A minibinder against a DUF3105 domain-containing protein

The starting design is an 86-residue minibinder that lays its first strand alongside a strand of the target, a DUF3105 domain-containing protein from Planctomycetota. Every structure here is computed, and every verdict on binding comes from a prediction of the interface, not a measurement.

Target: MRRWMLFLALASNVPACTAEEEAGPYVDPDIETFPAEASRQVPVGTPTVYNTDPPTSGMQYPVPQAGGFYTNNIAAGFLVHSLERGGVVVYYDANYVAPADLDRLRDLAAEHPGDSAQVVVVPRSDATFPIILTAWTHRLRLTLYDPGRVEGFLALFLGQGPEHS

Starting design: MERLEAFAEALADAFAESDPDTYYIVEVLADPDDPSDFTEIIVRGGKFYDSDGNELDLDDLKEIFKEFGPEGLEYWELFLERLERR

Structure prediction before any mutation:
Amino acid sequence: MRRWMLFLALASNVPACTAEEEAGPYVDPDIETFPAEASRQVPVGTPTVYNTDPPTSGMQYPVPQAGGFYTNNIAAGFLVHSLERGGVVVYYDANYVAPADLDRLRDLAAEHPGDSAQVVVVPRSDATFPIILTAWTHRLRLTLYDPGRVEGFLALFLGQGPEHS
Amino acid sequence: MERLEAFAEALADAFAESDPDTYYIVEVLADPDDPSDFTEIIVRGGKFYDSDGNELDLDDLKEIFKEFGPEGLEYWELFLERLERR
Repeated sequence: MRRWMLFLALASNVPACTAEEEAGPYVDPDIETFPAEASRQVPVGTPTVYNTDPPTSGMQYPVPQAGGFYTNNIAAGFLVHSLERGGVVVYYDANYVAPADLDRLRDLAAEHPGDSAQVVVVPRSDATFPIILTAWTHRLRLTLYDPGRVEGFLALFLGQGPEHS
Repeated sequence: MERLEAFAEALADAFAESDPDTYYIVEVLADPDDPSDFTEIIVRGGKFYDSDGNELDLDDLKEIFKEFGPEGLEYWELFLERLERR
């Protein structure tokens, strides 16, 4: 009387979550990651101090900056709150960014409005990196506007900041 | 007023903590109702810089404090005193 025995081996399979990791978007090798600075909300106007330039985390004002294309500088306390809400800030130097690329940045901001998961486009002087993107604890510095790299950064980080329930 | 005192202290403390590889951005709103009306000073390697990357000496910093209004020199003196306590 012969019988074939099966086995088993189940259980320790793994890992439930492996499939999601395999589907992740391309990670730009020039993305810099920093330790989170203490996330404190402080009254509007309180001095803020950061150890990344542009700021990528830390002290914030109680009101985030809404998604939009701005031609005025915006104080970091508003921008850091936008990062915490899963927003992305895009800094541009108008002296070194072509007019057509500025139009693309206007369109990008218009596609992601509001006070969470928003795109906030603001001016900043930097001849070496005329385009800089920030997300909570991340920075990508570009020597020119590159739509694929910008879209890749958004795919990684837009909507991904620390959230409050 | 309390905002400018806190700015002077934060700026001096950032200077004391900076080293050649670490920097701080210190910002304060000149007008709490205007998100674009702020002063930003970068502290790096025992030096001060403006937002355009120009190095600021103590005379430049004094002029920045004076631009805050009539009490600006009072906060300038507080800043100097705190620098010297190091």

Binder I25 and E27 form backbone hydrogen bonds with target Y50 and T48, pairing the two strands. On one side, the binder's first helix rests against target G45 and P47. On the other, binder P35, S36 and F38 meet the target loop from N72 to A75. Each candidate mutates the working design, the best binder up to that point.

The first candidate is P35Y. The loop proline lies against target I74 and F78 and shares a backbone hydrogen bond with A75. Computed binding stays about level. Tyrosine meets target V44 and F78 but gives up I74 and the hydrogen bond, apparently an even trade, and the mutation is not kept.

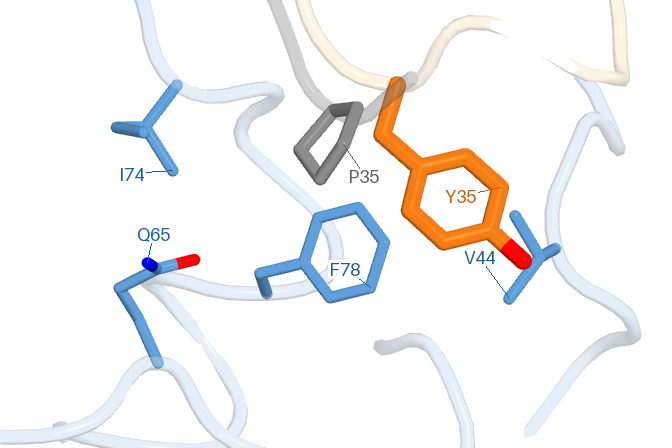
P35Y near target V44, Q65, I74 and F78, with the old side chain gray, the new one orange and the target's residues blue. Each close-up shows one of several predicted models, with close polar atoms joined by dashes; some don't hold up in repeat predictions, and the text doesn't count them.

F7M/P35W replaces the same proline along with F7, a helix residue that rests on target P47. Predicted affinity falls. The model cannot place this binder reliably, so there are no contacts to explain the drop or divide the blame. The pair is discarded.

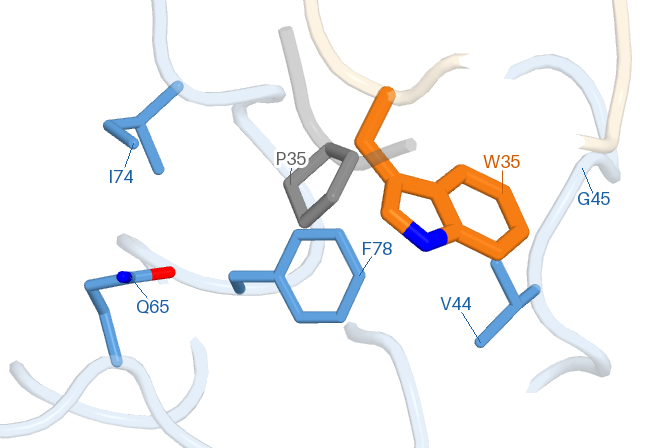
P35W with target V44, G45, Q65, I74 and F78.

F7A/Y23H changes F7 together with Y23, which lies along target N51, T52 and D53 and hydrogen-bonds to the D53 backbone. There is little change in computed binding. Both smaller residues only graze the target, suggesting that these contacts are dispensable at this stage, although a like-charge encounter between binder E40 and target D53 also disappears and may offset their loss. The starting design stays.

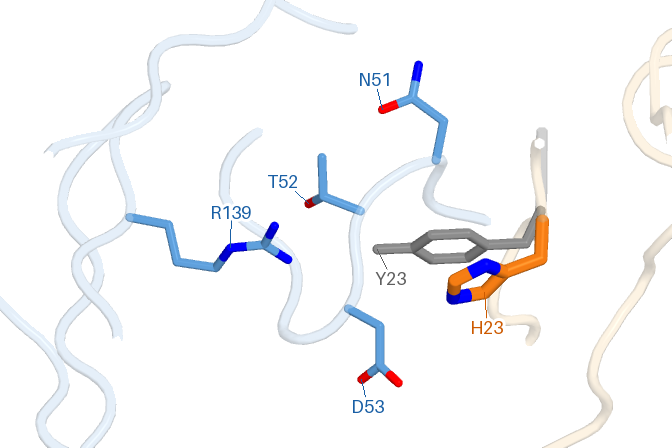
Y23H beside target N51, T52, D53 and R139.

S36E lengthens a loop serine that touches target N72. Predicted affinity holds steady. The glutamate adds a hydrogen bond to N72, but such bonds compete with water and may be worth little here. It is not retained.

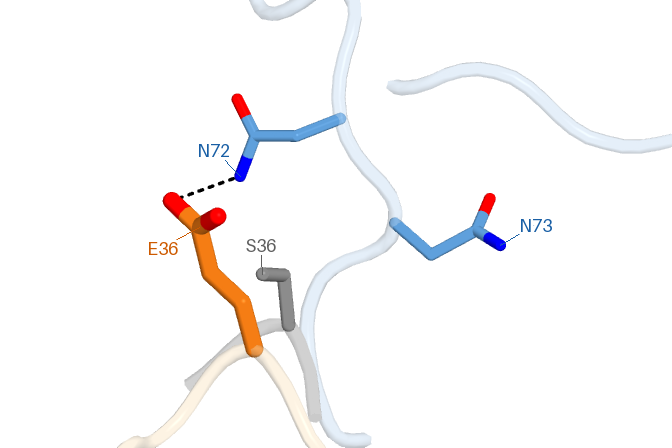
S36E next to target N72 and N73.

R3K/D13E makes two charge-preserving swaps in the first helix, where R3 contacts target G45 and D13 has no regular partner. Computed binding goes up, and both enter the working design. K3 merely brushes target V44 through P47 and E13 has no lasting contact in this model, so the contacts do not explain the gain.

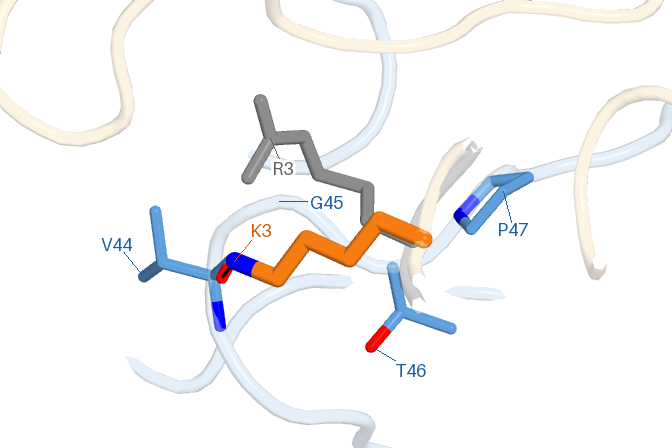
R3K alongside target V44, G45, T46 and P47.

P35R returns to the proline that sits against target I74 and F78 and bonds to the A75 backbone. Predicted affinity rises, and the mutation is carried forward. Arginine preserves all three contacts and adds hydrogen bonds to target Q65 and the backbone of P64. Its long, flexible stem probably covers the nonpolar patch while its tip reaches polar partners, a combination that tyrosine did not achieve.

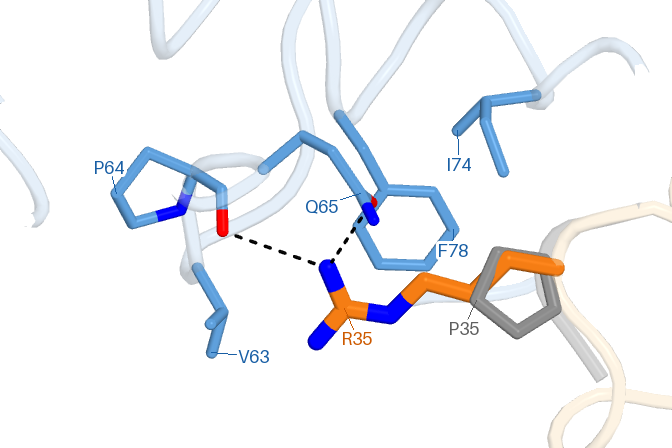
P35R among target V63, P64, Q65, I74 and F78.

S36H alters a serine that now only skims target N72 and N73. Computed binding is essentially unchanged. Histidine contacts target N72 and I74 and bonds to the N73 backbone, but binder R35 loses its bond to target P64, so the effects may cancel. The serine remains.

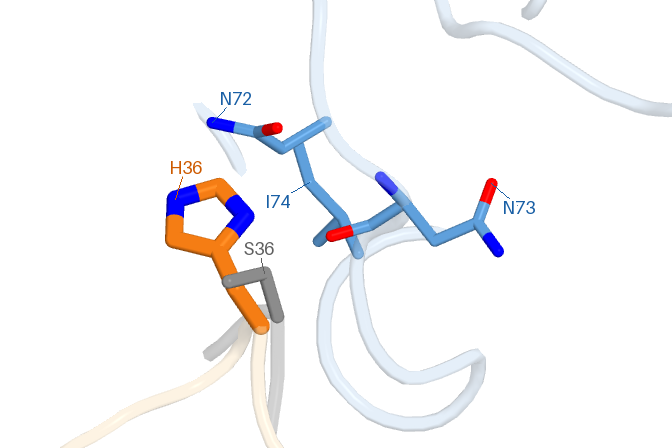
S36H with target N72, N73 and I74.

E40T, on the binder's second strand, replaces the glutamate that lies near the negative charge of target D53. Computed binding goes up, and T40 joins the working design. Threonine makes no persistent target contact, so relief of repulsion is the likely benefit. The interface also shifts: binder K3 gains target P43 and T46 and binder F7 gains V49, while binder A6, Y23 and Y24 each lose a contact.

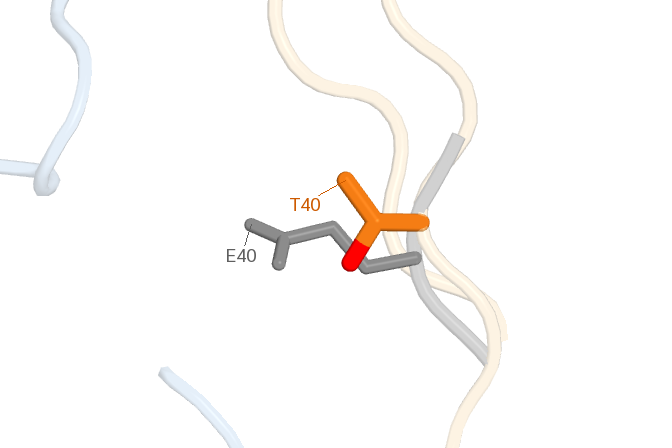
E40T, with no target residue close enough to be drawn.

E27I changes a residue of the paired strand that bonds backbone to backbone with target T48, lies against A75 and A76, and hydrogen-bonds to the A76 backbone. Predicted affinity falls, so the glutamate stays. Isoleucine manages only a glancing contact with target P47. Its side chain cannot form hydrogen bonds, and losing the bond to A76 may also loosen the pairing with T48.

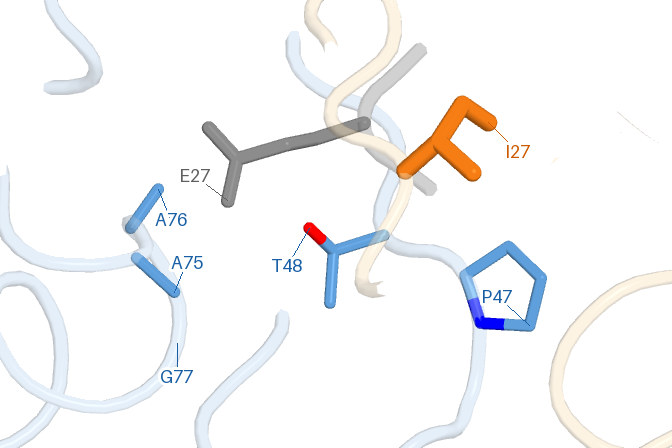
E27I near target P47, T48, A75, A76 and G77.

In L29P/A30G/I42T/F68M, only L29 starts with consistent target contacts, at G45 and Y61. Predicted affinity rises, and all four mutations are adopted. P29 fits against target G45, T46 and P47, and M68 reaches P47 from the second helix, while G30 and T42 have no regular partners. Closer enclosure of the P47 ring is a plausible cause, though no single mutation can be credited.

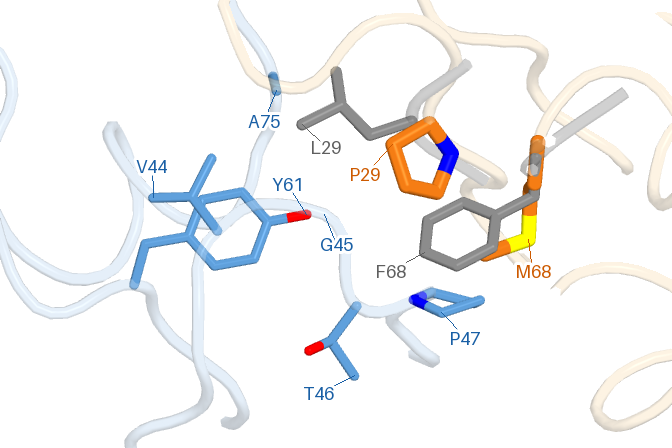
L29P and F68M around target V44, G45, T46, P47, Y61 and A75.

A6G/E17N/E27K/S36Y comes next. A6 lightly touches target R40, V42 and M59, E17 grazes target N51, E27 holds target T48, A75 and A76, and S36 contacts target N73. Computed binding goes down sharply, and the set is rejected. G6 remains marginal, N17 loses touch, and Y36 meets target N72 and I74. K27 keeps the strand pairing but, like isoleucine, lacks the bond to the A76 backbone. That shared loss is suggestive, but glycine could also weaken the helix, and the effects cannot be separated.

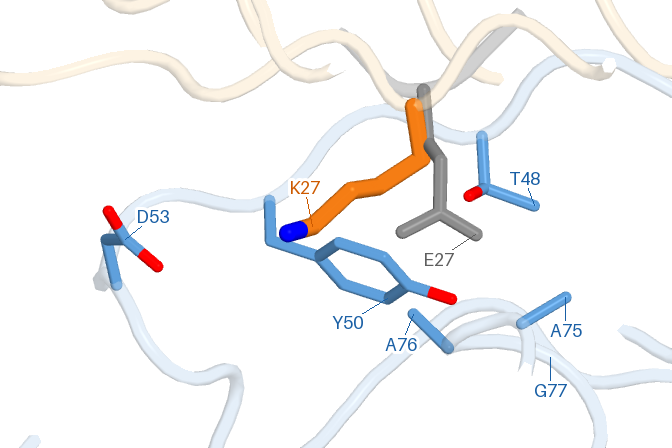
E27K with target T48, Y50, D53, A75, A76 and G77.

Y24F removes the hydroxyl from a strand tyrosine that by now only brushes target V49, Y50 and N51. Computed binding goes up, and the working design takes the mutation. Phenylalanine settles against target V49, probably because a wholly nonpolar ring suits the valine and has no hydroxyl to satisfy.

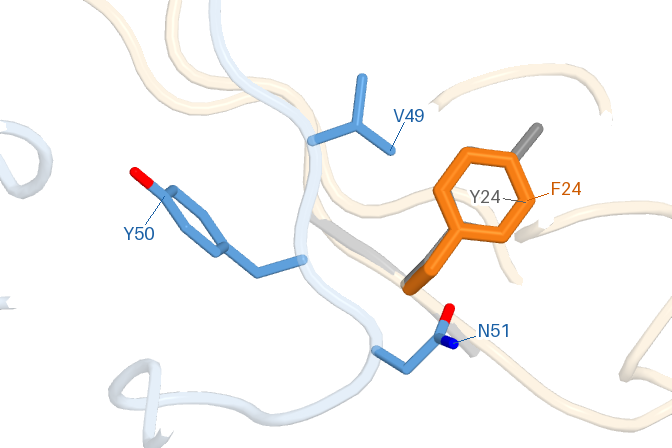
Y24F beside target V49, Y50 and N51.

A10V enlarges a helix alanine nestled against target V49 and M59. Predicted affinity falls, and alanine is retained. Valine keeps both contacts and adds target R40, but binder Y75 loses target T46. The branched side chain may crowd a snug spot, and it is also less suited to a helix.

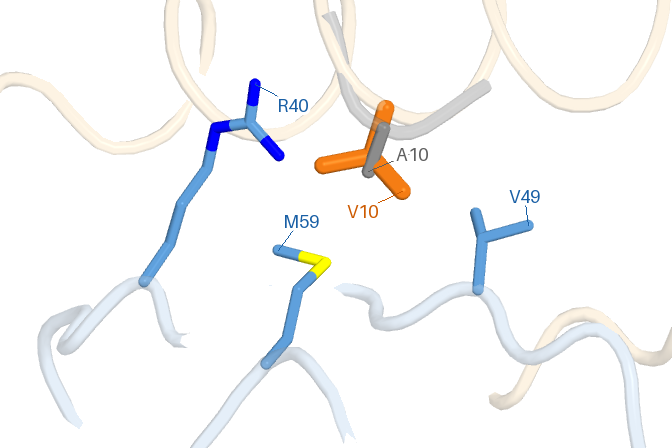
A10V against target R40, V49 and M59.

F24I/Y75N replaces two aromatic residues: F24, on target V49, and Y75, which reaches target T46 and P47 from the third helix. The result is a large fall in predicted affinity, and neither is kept. I24 hardly reaches the target, N75 has no lasting contact, and binder K3 and F7 lose their hold on target P43, P47 and V49. The rings seem to support a shared nonpolar surface, although their separate contributions are unknown.

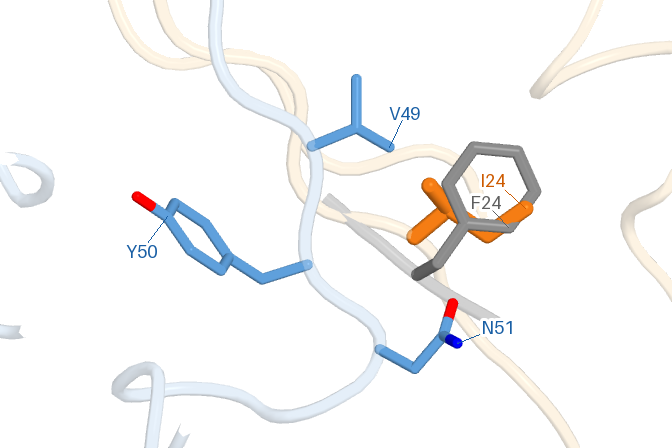
F24I near target V49, Y50 and N51.

F65L shrinks a second-helix residue that has only slight contact with target P47. Computed binding goes down steeply, so phenylalanine stays. Leucine has no regular target contact, and losses appear in the first helix: binder A10 leaves target M59, L11 leaves target V49, and E13 loses a salt bridge it has by now formed with target R40. F65 probably braces that helix from within the binder.

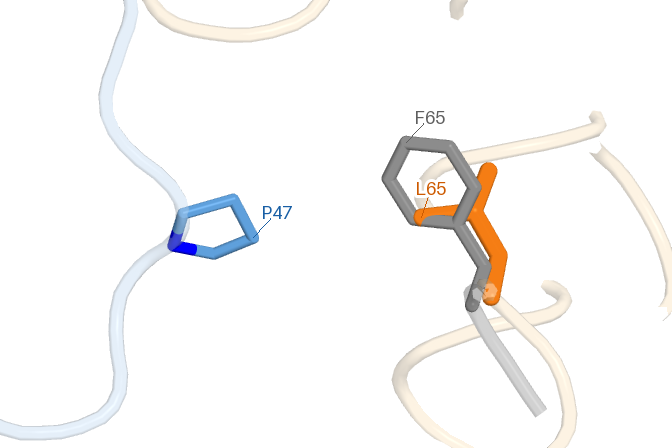
F65L with target P47.

A6Y/F24E/V26N/P29V changes A6, at the fringe of target R40, V42 and M59, along with F24 and V26, both on target V49, and P29, on target G45 through P47. Predicted affinity falls a long way, and the candidate is dropped. No trustworthy pose emerges. Surrounding V49 with polar side chains is a reasonable suspect, but any of the four mutations could contribute.

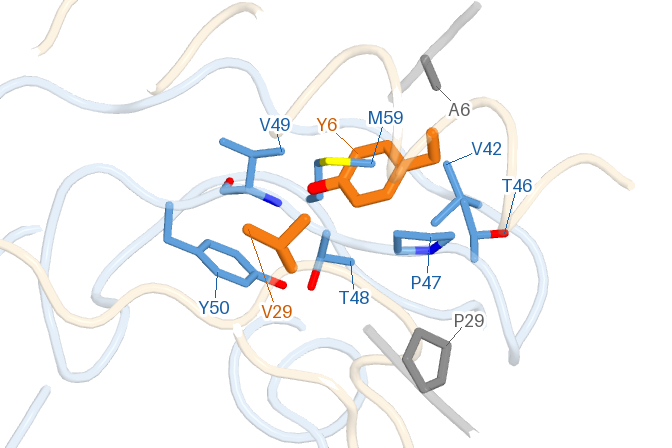
P29V and A6Y, with the variant laid onto the earlier design's pose, near target V42, T46, P47, T48, V49, Y50 and M59.

The best design overall is the one reached with Y24F, carrying R3K/D13E/Y24F/L29P/A30G/P35R/E40T/I42T/F68M. Its predicted affinity is far above that of the start, and its interface is modelled with confidence.

Final design: MEKLEAFAEALAEAFAESDPDTYFIVEVPGDPDDRSDFTTITVRGGKFYDSDGNELDLDDLKEIFKEMGPEGLEYWELFLERLERR

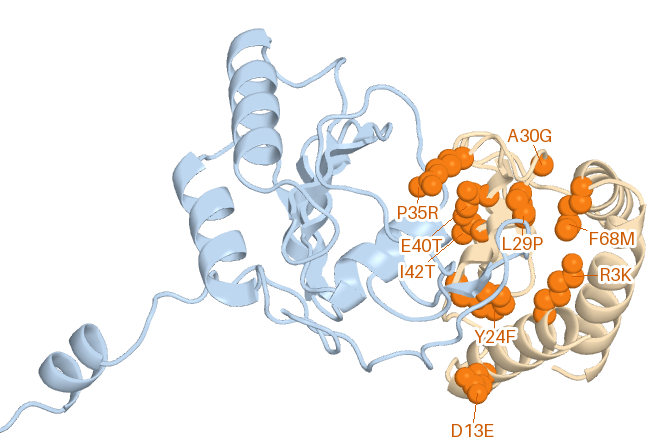
The whole final complex, with the target pale blue, the binder pale orange and side chains that differ from the start as orange spheres.

The predictions favor a binder that pairs with target T48 and Y50 through the backbones of its residues 27 and 25, then covers the neighboring nonpolar residues. Target V49 is surrounded by binder F7, A10, L11, F24 and V26, and target P47 by binder F7, P29, M68 and Y75. Position 24 does best with phenylalanine, position 10 prefers alanine to valine, and F65 appears to support the arrangement from behind.

Around this center, the favored polar residues have specific partners. Binder E27 bonds to the target A76 backbone, binder R35 reaches target Q65 while lying against F78, and binder E9 and E13 form salt bridges with target R40. Extra hydrogen bonds from position 36 bring no computed gain. The predictions argue against a negative charge at binder position 40 near target D53, against replacing E27, and against shrinking the aromatic residues at 24, 65 and 75, though the evidence for 24 and 75 comes from combined mutations.